Side-chain substitutions in an antibody against a hybrid histidine kinase

The target is a PAS/PAC sensor hybrid histidine kinase from Pseudomonadota, and the sequence used here may represent just one of its domains. The site is largely helical, with adjoining loops, and presents both acidic and nonpolar side chains. The binder is an antibody Fv, numbered sequentially along each chain.

Target sequence: MVLVVEDEAIVRTLVVDQLRELGYHVLQAADGPEGVDILNSSQVINLLLTDIGLPGMNGRLVAQAGRTCRPDLPILFMTGYAETATQAAGFLEAGMGLITKPFEMEALAQRVRDTMTQAPLRAEAPSGPAKAPI

Starting antibody: VH: EVQLQESGPSLVKPSQTLSLTCSVTGDSIRLVYWNWIRKFPGNKLEYMGYIFFQEYTRYNPSLKSRISITRDTSKNQYYLQLNSVTTEDTATYYCARRRIIGGFQYWGQGTTLTVSS VL: DVLMTQTPLSLPVSLGDQASISCRSSQSLLRSSGNNYLEWYLQKPGQSPKLLIYKGSNRASGVPDRFSGSGSGTDFTLKISRVEAEDLGVYYCFQSRSGPWTFGAGTKLELK

This is the structural model for those sequences.
Amino acid sequence: MVLVVEDEAIVRTLVVDQLRELGYHVLQAADGPEGVDILNSSQVINLLLTDIGLPGMNGRLVAQAGRTCRPDLPILFMTGYAETATQAAGFLEAGMGLITKPFEMEALAQRVRDTMTQAPLRAEAPSGPAKAPI
Amino acid sequence: EVQLQESGPSLVKPSQTLSLTCSVTGDSIRLVYWNWIRKFPGNKLEYMGYIFFQEYTRYNPSLKSRISITRDTSKNQYYLQLNSVTTEDTATYYCARRRIIGGFQYWGQGTTLTVSS
Amino acid sequence: DVLMTQTPLSLPVSLGDQASISCRSSQSLLRSSGNNYLEWYLQKPGQSPKLLIYKGSNRASGVPDRFSGSGSGTDFTLKISRVEAEDLGVYYCFQSRSGPWTFGAGTKLELK
Repeated sequence: MVLVVEDEAIVRTLVVDQLRELGYHVLQAADGPEGVDILNSSQVINLLLTDIGLPGMNGRLVAQAGRTCRPDLPILFMTGYAETATQAAGFLEAGMGLITKPFEMEALAQRVRDTMTQAPLRAEAPSGPAKAPI
Repeated sequence: EVQLQESGPSLVKPSQTLSLTCSVTGDSIRLVYWNWIRKFPGNKLEYMGYIFFQEYTRYNPSLKSRISITRDTSKNQYYLQLNSVTTEDTATYYCARRRIIGGFQYWGQGTTLTVSS
Repeated sequence: DVLMTQTPLSLPVSLGDQASISCRSSQSLLRSSGNNYLEWYLQKPGQSPKLLIYKGSNRASGVPDRFSGSGSGTDFTLKISRVEAEDLGVYYCFQSRSGPWTFGAGTKLELK
């Protein structure tokens, strides 16, 4: 199960369709808050694929929130600029990858596989999964 | 059970800064939104803003640069600061906790602030 | 800003009546996930607001099943199948789809 967080509908649809063609089950979110809500649920997520440059709550914050409730979550960041890619490389942890848009679908498949097969360093113990809130 | 309670002054003069505290007990789930909401005379509600994980904040643009929301996780408290108040800021102020799509399930009892010279 | 229009602004009822309150948003509150970012609240005199409905149609914990929410996109309705005295107060709709988050003006449910 892959969660895709991308605010541009055309880009999101293309990425989702390609991941489904590769055999993944895919959930979508159109912004950071929607993505975080899914990550803080009981839904099984095996990879977070998020655009860094999300308006408002950016992809780095989404990833940090995801690792708070899912310490071993593999994360693949998407970025549209080489300059942003350089800055993003400075905050990648074990189990995190980066891909620069535009990308070929074979490159996406390889980076997804590479990212999912890496074991991230265990973050601090989570404060516990959210109790059945509400 | 999660409980929230507002505290602060009930009267502030125009041009002063309002400072309110929300004290949280029961649970300190880190991935929830900590909010401020106010009700004006006449029963109009206005959403003011939130603080989230990693001190990420979002504010209602109608409050421009007057608003600041901060927190102290060691005290299980979060705070509202509203600068340069006018009589139009007279309202009952609530703190409230929510997830992004699940609604404001937990509210404080409200604290009424009057701005008067 | 997303404008939230509630009708009616005042709704006089007798106990046991069915009541219906409308909320219309200036933009769709539906996300691609299929979720509507629309909530209903009741504020009784002297109390804080209380969550009734989230996601347009989901009852919050402890809310009686005489309350129901329906609608999608831009048009939402709250229904009370049999009004009880404890249901009197001001009802608000609220959107959390787009910033800034906004409330409707309120509907006062009151005895005739």

All structures and binding effects described here, however reasonable they look, are computed and not measured.

In the starting model, the heavy-chain loops CDR-H1 and CDR-H2 cover target V36, M57, L61, A65 and T68, while CDR-H3 and the light-chain loop CDR-L1 meet target D31, E34 and D37. Each mutant is compared with the parent, the best design up to that point.

The first mutant combines heavy-chain L31→Y/Y56→L with light-chain R31→T. In the parent, L31 rests against target N40, A65, T68 and C69, Y56 hydrogen-bonds to the backbone of target G56 and M57, and R31 forms a salt bridge with target D31. Predicted affinity is lower. The mutant cannot be placed reliably, so its contacts are unknown, although leucine lacks tyrosine's hydroxyl and threonine lacks arginine's charge.

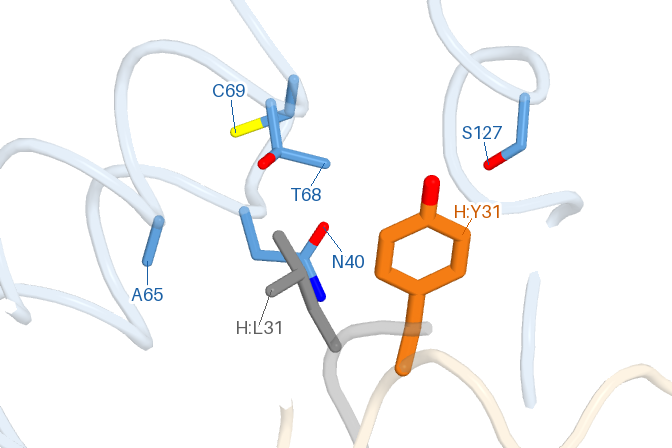
Heavy-chain L31→Y, overlaid on the parent's pose near target N40, A65, T68 and C69, with the old side chain gray, the new one orange and target residues blue. Throughout, dashed lines are the polar contacts of just the one model drawn; some don't hold up in repeat predictions, and the text doesn't count them.

Heavy-chain L31→M/F53→L/I100→V exchanges nonpolar residues for others. Besides L31, it affects F53, which lies against target L61, Q64, A65 and T68, and I100, which meets target P33 and D37. This mutant has lower predicted affinity and no dependable binding geometry. Shape may matter as well as hydrophobicity, but no single substitution can be blamed.

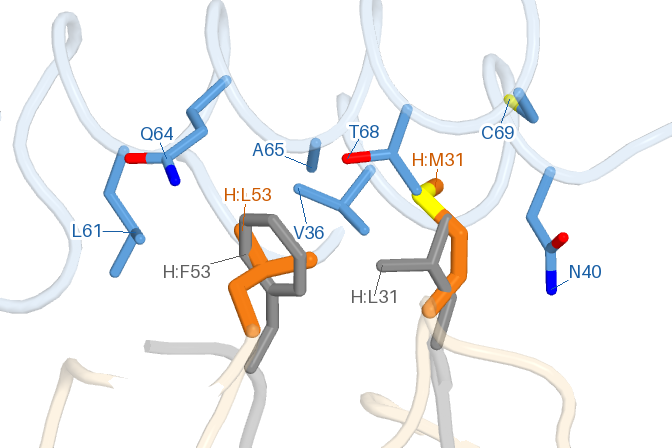
Heavy-chain L31→M/F53→L with target V36, N40, L61, Q64, A65, T68 and C69.

Heavy-chain F52→L is paired with light-chain S33→A/Y37→F. F52 contacts target V36 and M57, S33 hydrogen-bonds to target E34, and Y37 grazes the same glutamate. The predicted affinity is lower, and the pose is uncertain. A smaller nonpolar side chain and the removal of hydroxyls near an acidic residue are both possible causes.

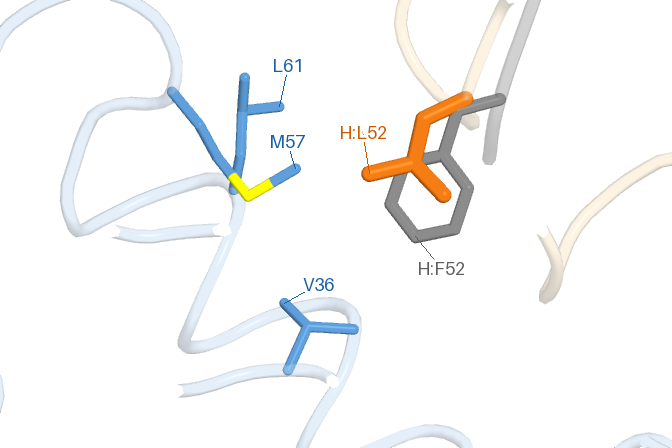
Heavy-chain F52→L beside target V36, M57 and L61.

Another mutant carries heavy-chain R99→S/Q105→V and light-chain R31→G. R99 pairs with target D37 and hydrogen-bonds to the backbone of target N40, R31 pairs with target D31, and Q105 has no lasting contact. The result is a lower predicted affinity. No trustworthy pose emerges, but stripping positive charges from opposite an acidic surface is a plausible cost.

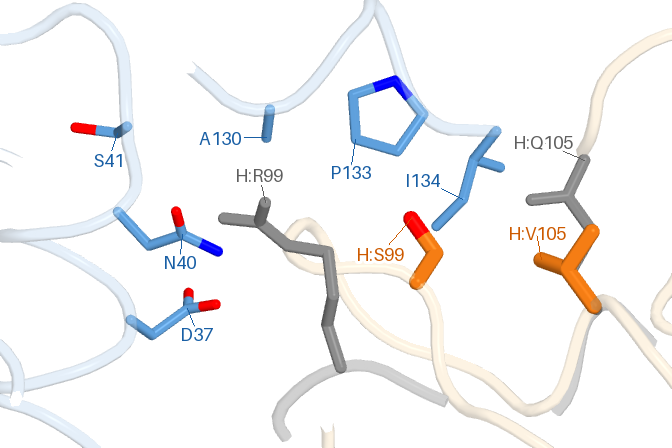
Heavy-chain R99→S/Q105→V, overlaid on the parent's pose near target D37, N40 and S41.

Heavy-chain I29→S is combined with light-chain S32→L/P100→S. Of the old residues, only S32 reaches the target with any regularity, brushing its R12. Predicted affinity is higher, and this mutant becomes the parent. L32 lies across target R12, Q28, A29 and A30, and the backbone of neighboring light-chain S33 gains a hydrogen bond to target E34. Leucine probably buries surface that serine left exposed. The new serines make no steady contact, though they could contribute through loop shape.

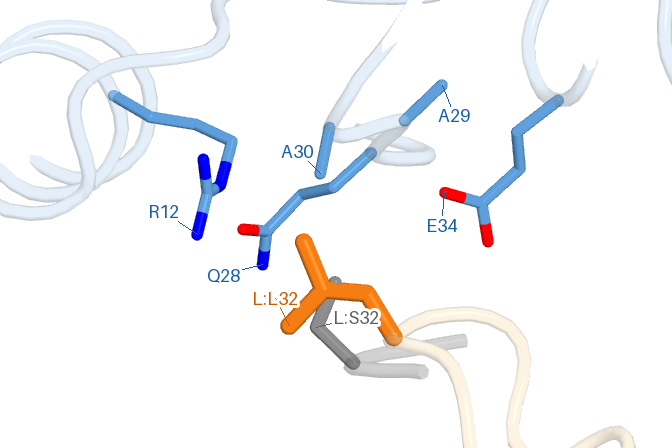
Light-chain S32→L with target R12, Q28, A29, A30 and E34.

Heavy-chain R30→I alters a single residue that leans on target T68. On its own it gives higher predicted affinity, and it is carried forward. I30 keeps the contact with T68, while heavy-chain L31 loses its own. The contacts do not explain the gain, but a compact nonpolar side chain may suit the threonine's methyl group better than a flexible, charged one.

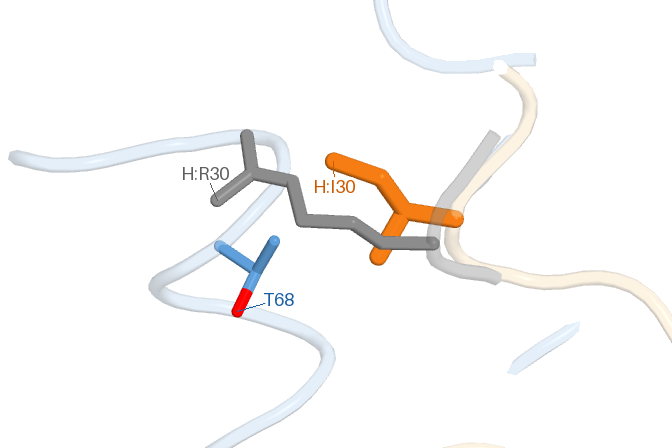
Heavy-chain R30→I next to target T68.

Heavy-chain S29→D/L31→A comes with light-chain Y37→H. S29 just reaches target I134, L31 contacts target N40, A65 and C69, and Y37 skims target E34. Predicted affinity is much lower. D29 and H37 make no steady contact, and A31 retains only the backbone hydrogen bond to N40. Heavy-chain F53 and Q54 also lose target L61, and F53 loses T68. Despite new contacts from heavy-chain E55 and R99, the nonpolar patch appears to loosen, perhaps because alanine cannot fill leucine's space.

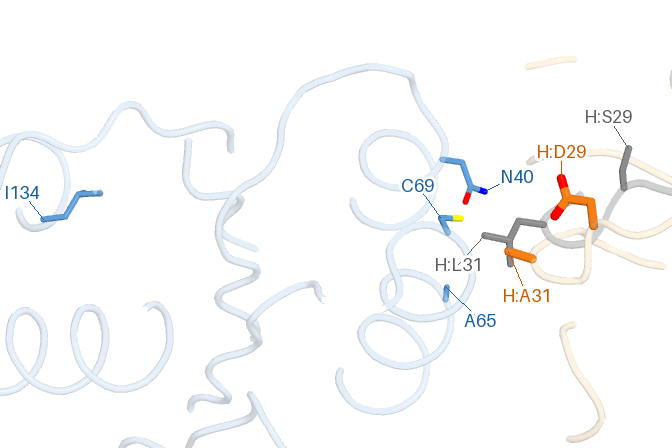
Heavy-chain S29→D/L31→A with target N40, A65, C69 and I134.

Heavy-chain I30→L/I100→L is joined by light-chain R31→H. I30 touches target T68, I100 touches target P33, and R31 now forms salt bridges with both target D31 and E34. Here the predicted affinity is far lower. L30 scarcely reaches T68, although L100 adds contact with target D37. H31 hydrogen-bonds to E34, but the salt bridges are gone. Histidine is shorter than arginine and mostly neutral, which may account for part of the loss.

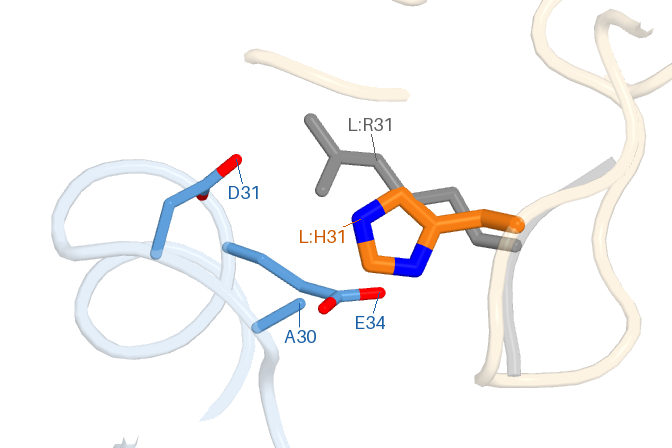
Light-chain R31→H with target A30, D31 and E34.

Heavy-chain R99→L is tested with light-chain R31→Y/Y37→F. In this parent R99 only brushes target N40 and I134, R31 bridges target D31 and E34, and Y37 grazes E34. The combination has much lower predicted affinity, and its placement is unresolved. Each substitution removes a charge or a hydroxyl, which probably suits this polar part of the site poorly.

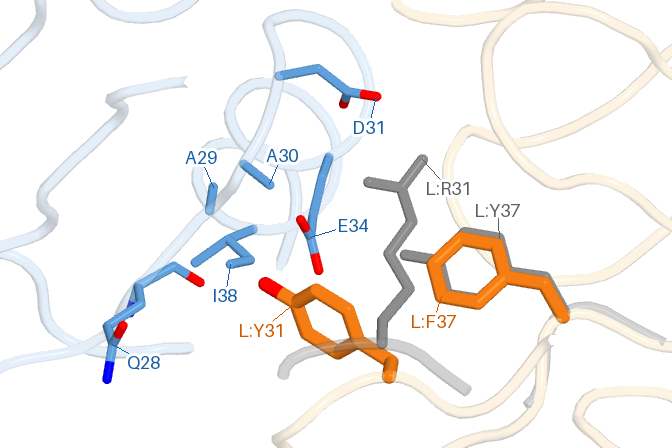
Light-chain R31→Y/Y37→F, overlaid on the parent's pose near target D31, E34 and I38.

Light-chain Y37→K, made alone, replaces the tyrosine at the edge of target E34. Predicted affinity is lower. Yet K37 forms a salt bridge with target D37, and heavy-chain L31 regains target T68, so the contacts do not account for the result. The ion pair may not repay the cost of taking its charges out of water and losing the aromatic ring.

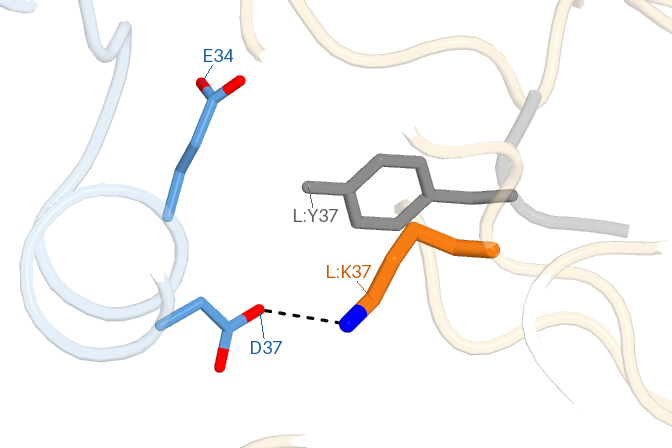
Light-chain Y37→K with target E34 and D37.

Heavy-chain Q54→M/I100→G is combined with light-chain G99→S. Q54 lies against target L61 and I100 against target P33, whereas G99 has no steady contact. With higher predicted affinity, this mutant becomes the parent. M54 stays on L61, G100 only skims target D37, and S99 remains out of contact. Heavy-chain L31 regains target T68, heavy-chain R99 hydrogen-bonds to target N40, and light-chain S33 meets target I38, while heavy-chain I101 leaves D37. Methionine may be a better nonpolar partner for leucine, and glycine may let CDR-H3 settle differently, but the effects cannot be separated.

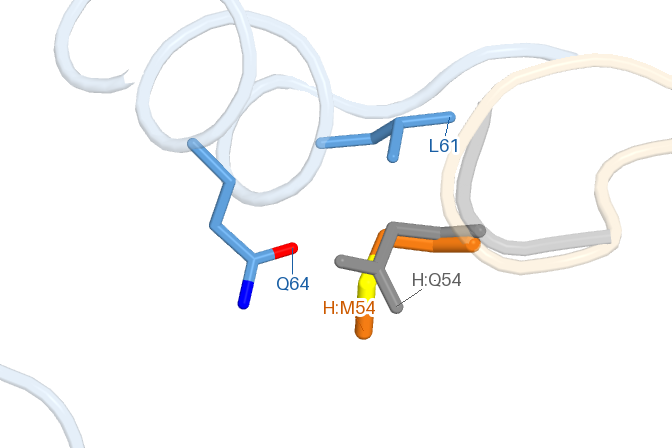
Heavy-chain Q54→M beside target L61 and Q64.

Heavy-chain L31→I/Y50→S accompanies light-chain R31→F. L31 contacts target N40, A65, T68 and C69, Y50 lightly touches target M57, and R31 pairs with target D31 and E34. Predicted affinity is much lower. I31 misses C69, S50 makes no steady contact, and F31 rests on E34 without salt bridges. Heavy-chain F52 also loses target V36, F53 loses T68, and Y56 loses its hydrogen bond to M57. New contacts between light-chain S33 and E34 apparently cannot offset losses on both sides of the site.

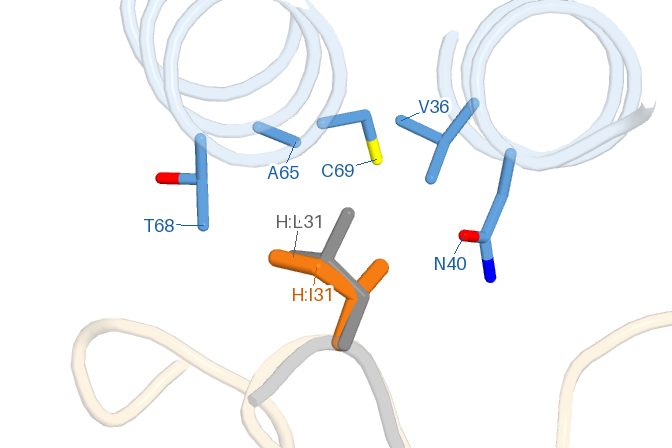
Heavy-chain L31→I with target V36, N40, A65, T68 and C69.

Light-chain R97→K changes a CDR-L3 residue with no lasting target contact. The predicted affinity is essentially unchanged, and the parent is retained. K97 also stays clear of the target, though heavy-chain I101 regains target D37. Keeping the charge at a position outside the interface probably disturbs little.

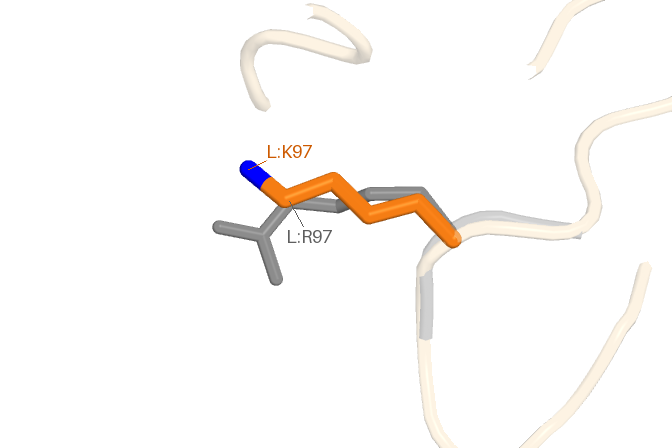
Light-chain R97→K, with no target residue near enough to be drawn.

Heavy-chain R99→K replaces the arginine that hydrogen-bonds to target N40. Predicted affinity stays about the same, so the parent stands. K99 only grazes N40, and heavy-chain I101 again meets target D37. The hydrogen bond therefore seems dispensable, at least when the charge is preserved.

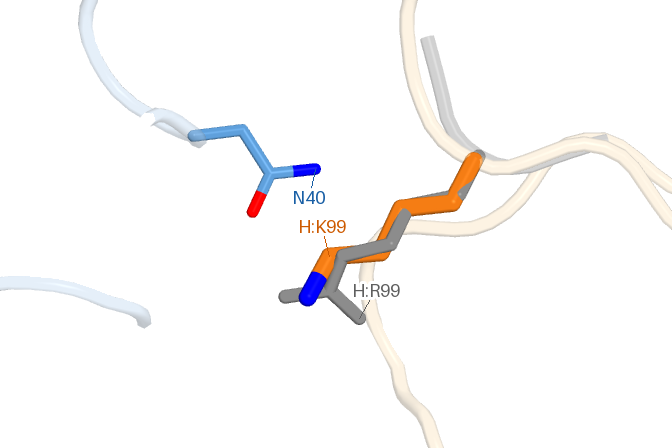
Heavy-chain R99→K next to target N40.

Heavy-chain Y33→M/R99→A is paired with light-chain R31→H. Y33 brushes target V36 and M57, R99 bonds to target N40, and R31 bridges target D31 and E34. A far lower predicted affinity results, with no reliable pose. Lost positive charge is again a candidate explanation, although the missing aromatic ring may also matter.

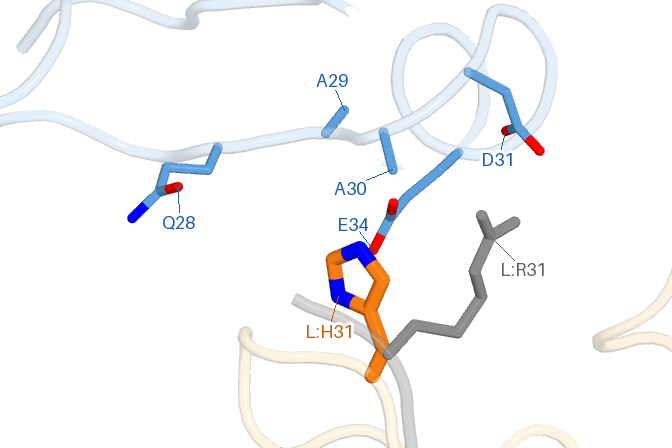
Light-chain R31→H, overlaid on the parent's pose near target A30, D31 and E34.

Heavy-chain I30→M/F53→L/Y56→D alters I30 at target T68, F53 at target L61, Q64, A65 and T68, and Y56, which covers target G56, M57 and L61 and hydrogen-bonds to the M57 backbone. Predicted affinity is lower. M30 keeps T68, but L53 no longer reaches it, and D56 retains only L61. Although heavy-chain M54 gains target R60 and Q64, the smaller side chains probably cover this surface less well than the rings did.

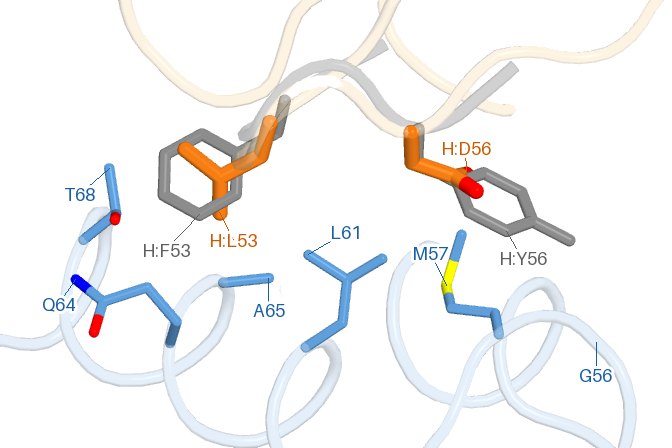
Heavy-chain F53→L/Y56→D with target G56, M57, L61, Q64, A65 and T68.

The best design overall carries heavy-chain I29→S/R30→I/Q54→M/I100→G and light-chain S32→L/G99→S/P100→S. Its predicted affinity is much higher than that of the starting antibody, and its interface is modelled with moderate confidence.

Final antibody: VH: EVQLQESGPSLVKPSQTLSLTCSVTGDSSILVYWNWIRKFPGNKLEYMGYIFFMEYTRYNPSLKSRISITRDTSKNQYYLQLNSVTTEDTATYYCARRRGIGGFQYWGQGTTLTVSS VL: DVLMTQTPLSLPVSLGDQASISCRSSQSLLRLSGNNYLEWYLQKPGQSPKLLIYKGSNRASGVPDRFSGSGSGTDFTLKISRVEAEDLGVYYCFQSRSSSWTFGAGTKLELK

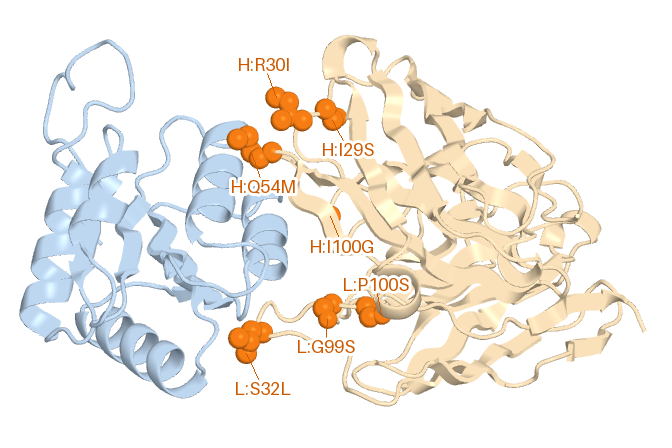
The final complex, with the target pale blue, the antibody pale orange and side chains that differ from the start shown as orange spheres.

Against this target, the predictions favor nonpolar heavy-chain residues over the helical face: I30 at target T68, L31 at A65 and C69, and M54 at L61. They also favor aromatic rings at heavy-chain F52, F53 and Y56, which together span target V36 and the surface from G56 to T68. Of these choices, only I30 is supported by a single substitution. Heavy-chain position 99, near target N40, accepts arginine or lysine.

On the light chain, the predictions favor arginine at position 31 opposite target D31 and E34, leucine at 32 against target R12 and Q28 to A30, and tyrosine at 37, which in the final model hydrogen-bonds to target D37. Every mutant lacking light-chain R31 has lower predicted affinity, although each carries other substitutions too. The changes to avoid, on this computed evidence, are removing that arginine, reshaping heavy-chain L31, shrinking the CDR-H2 rings, and trading light-chain Y37 for lysine, even though the lysine makes a salt bridge.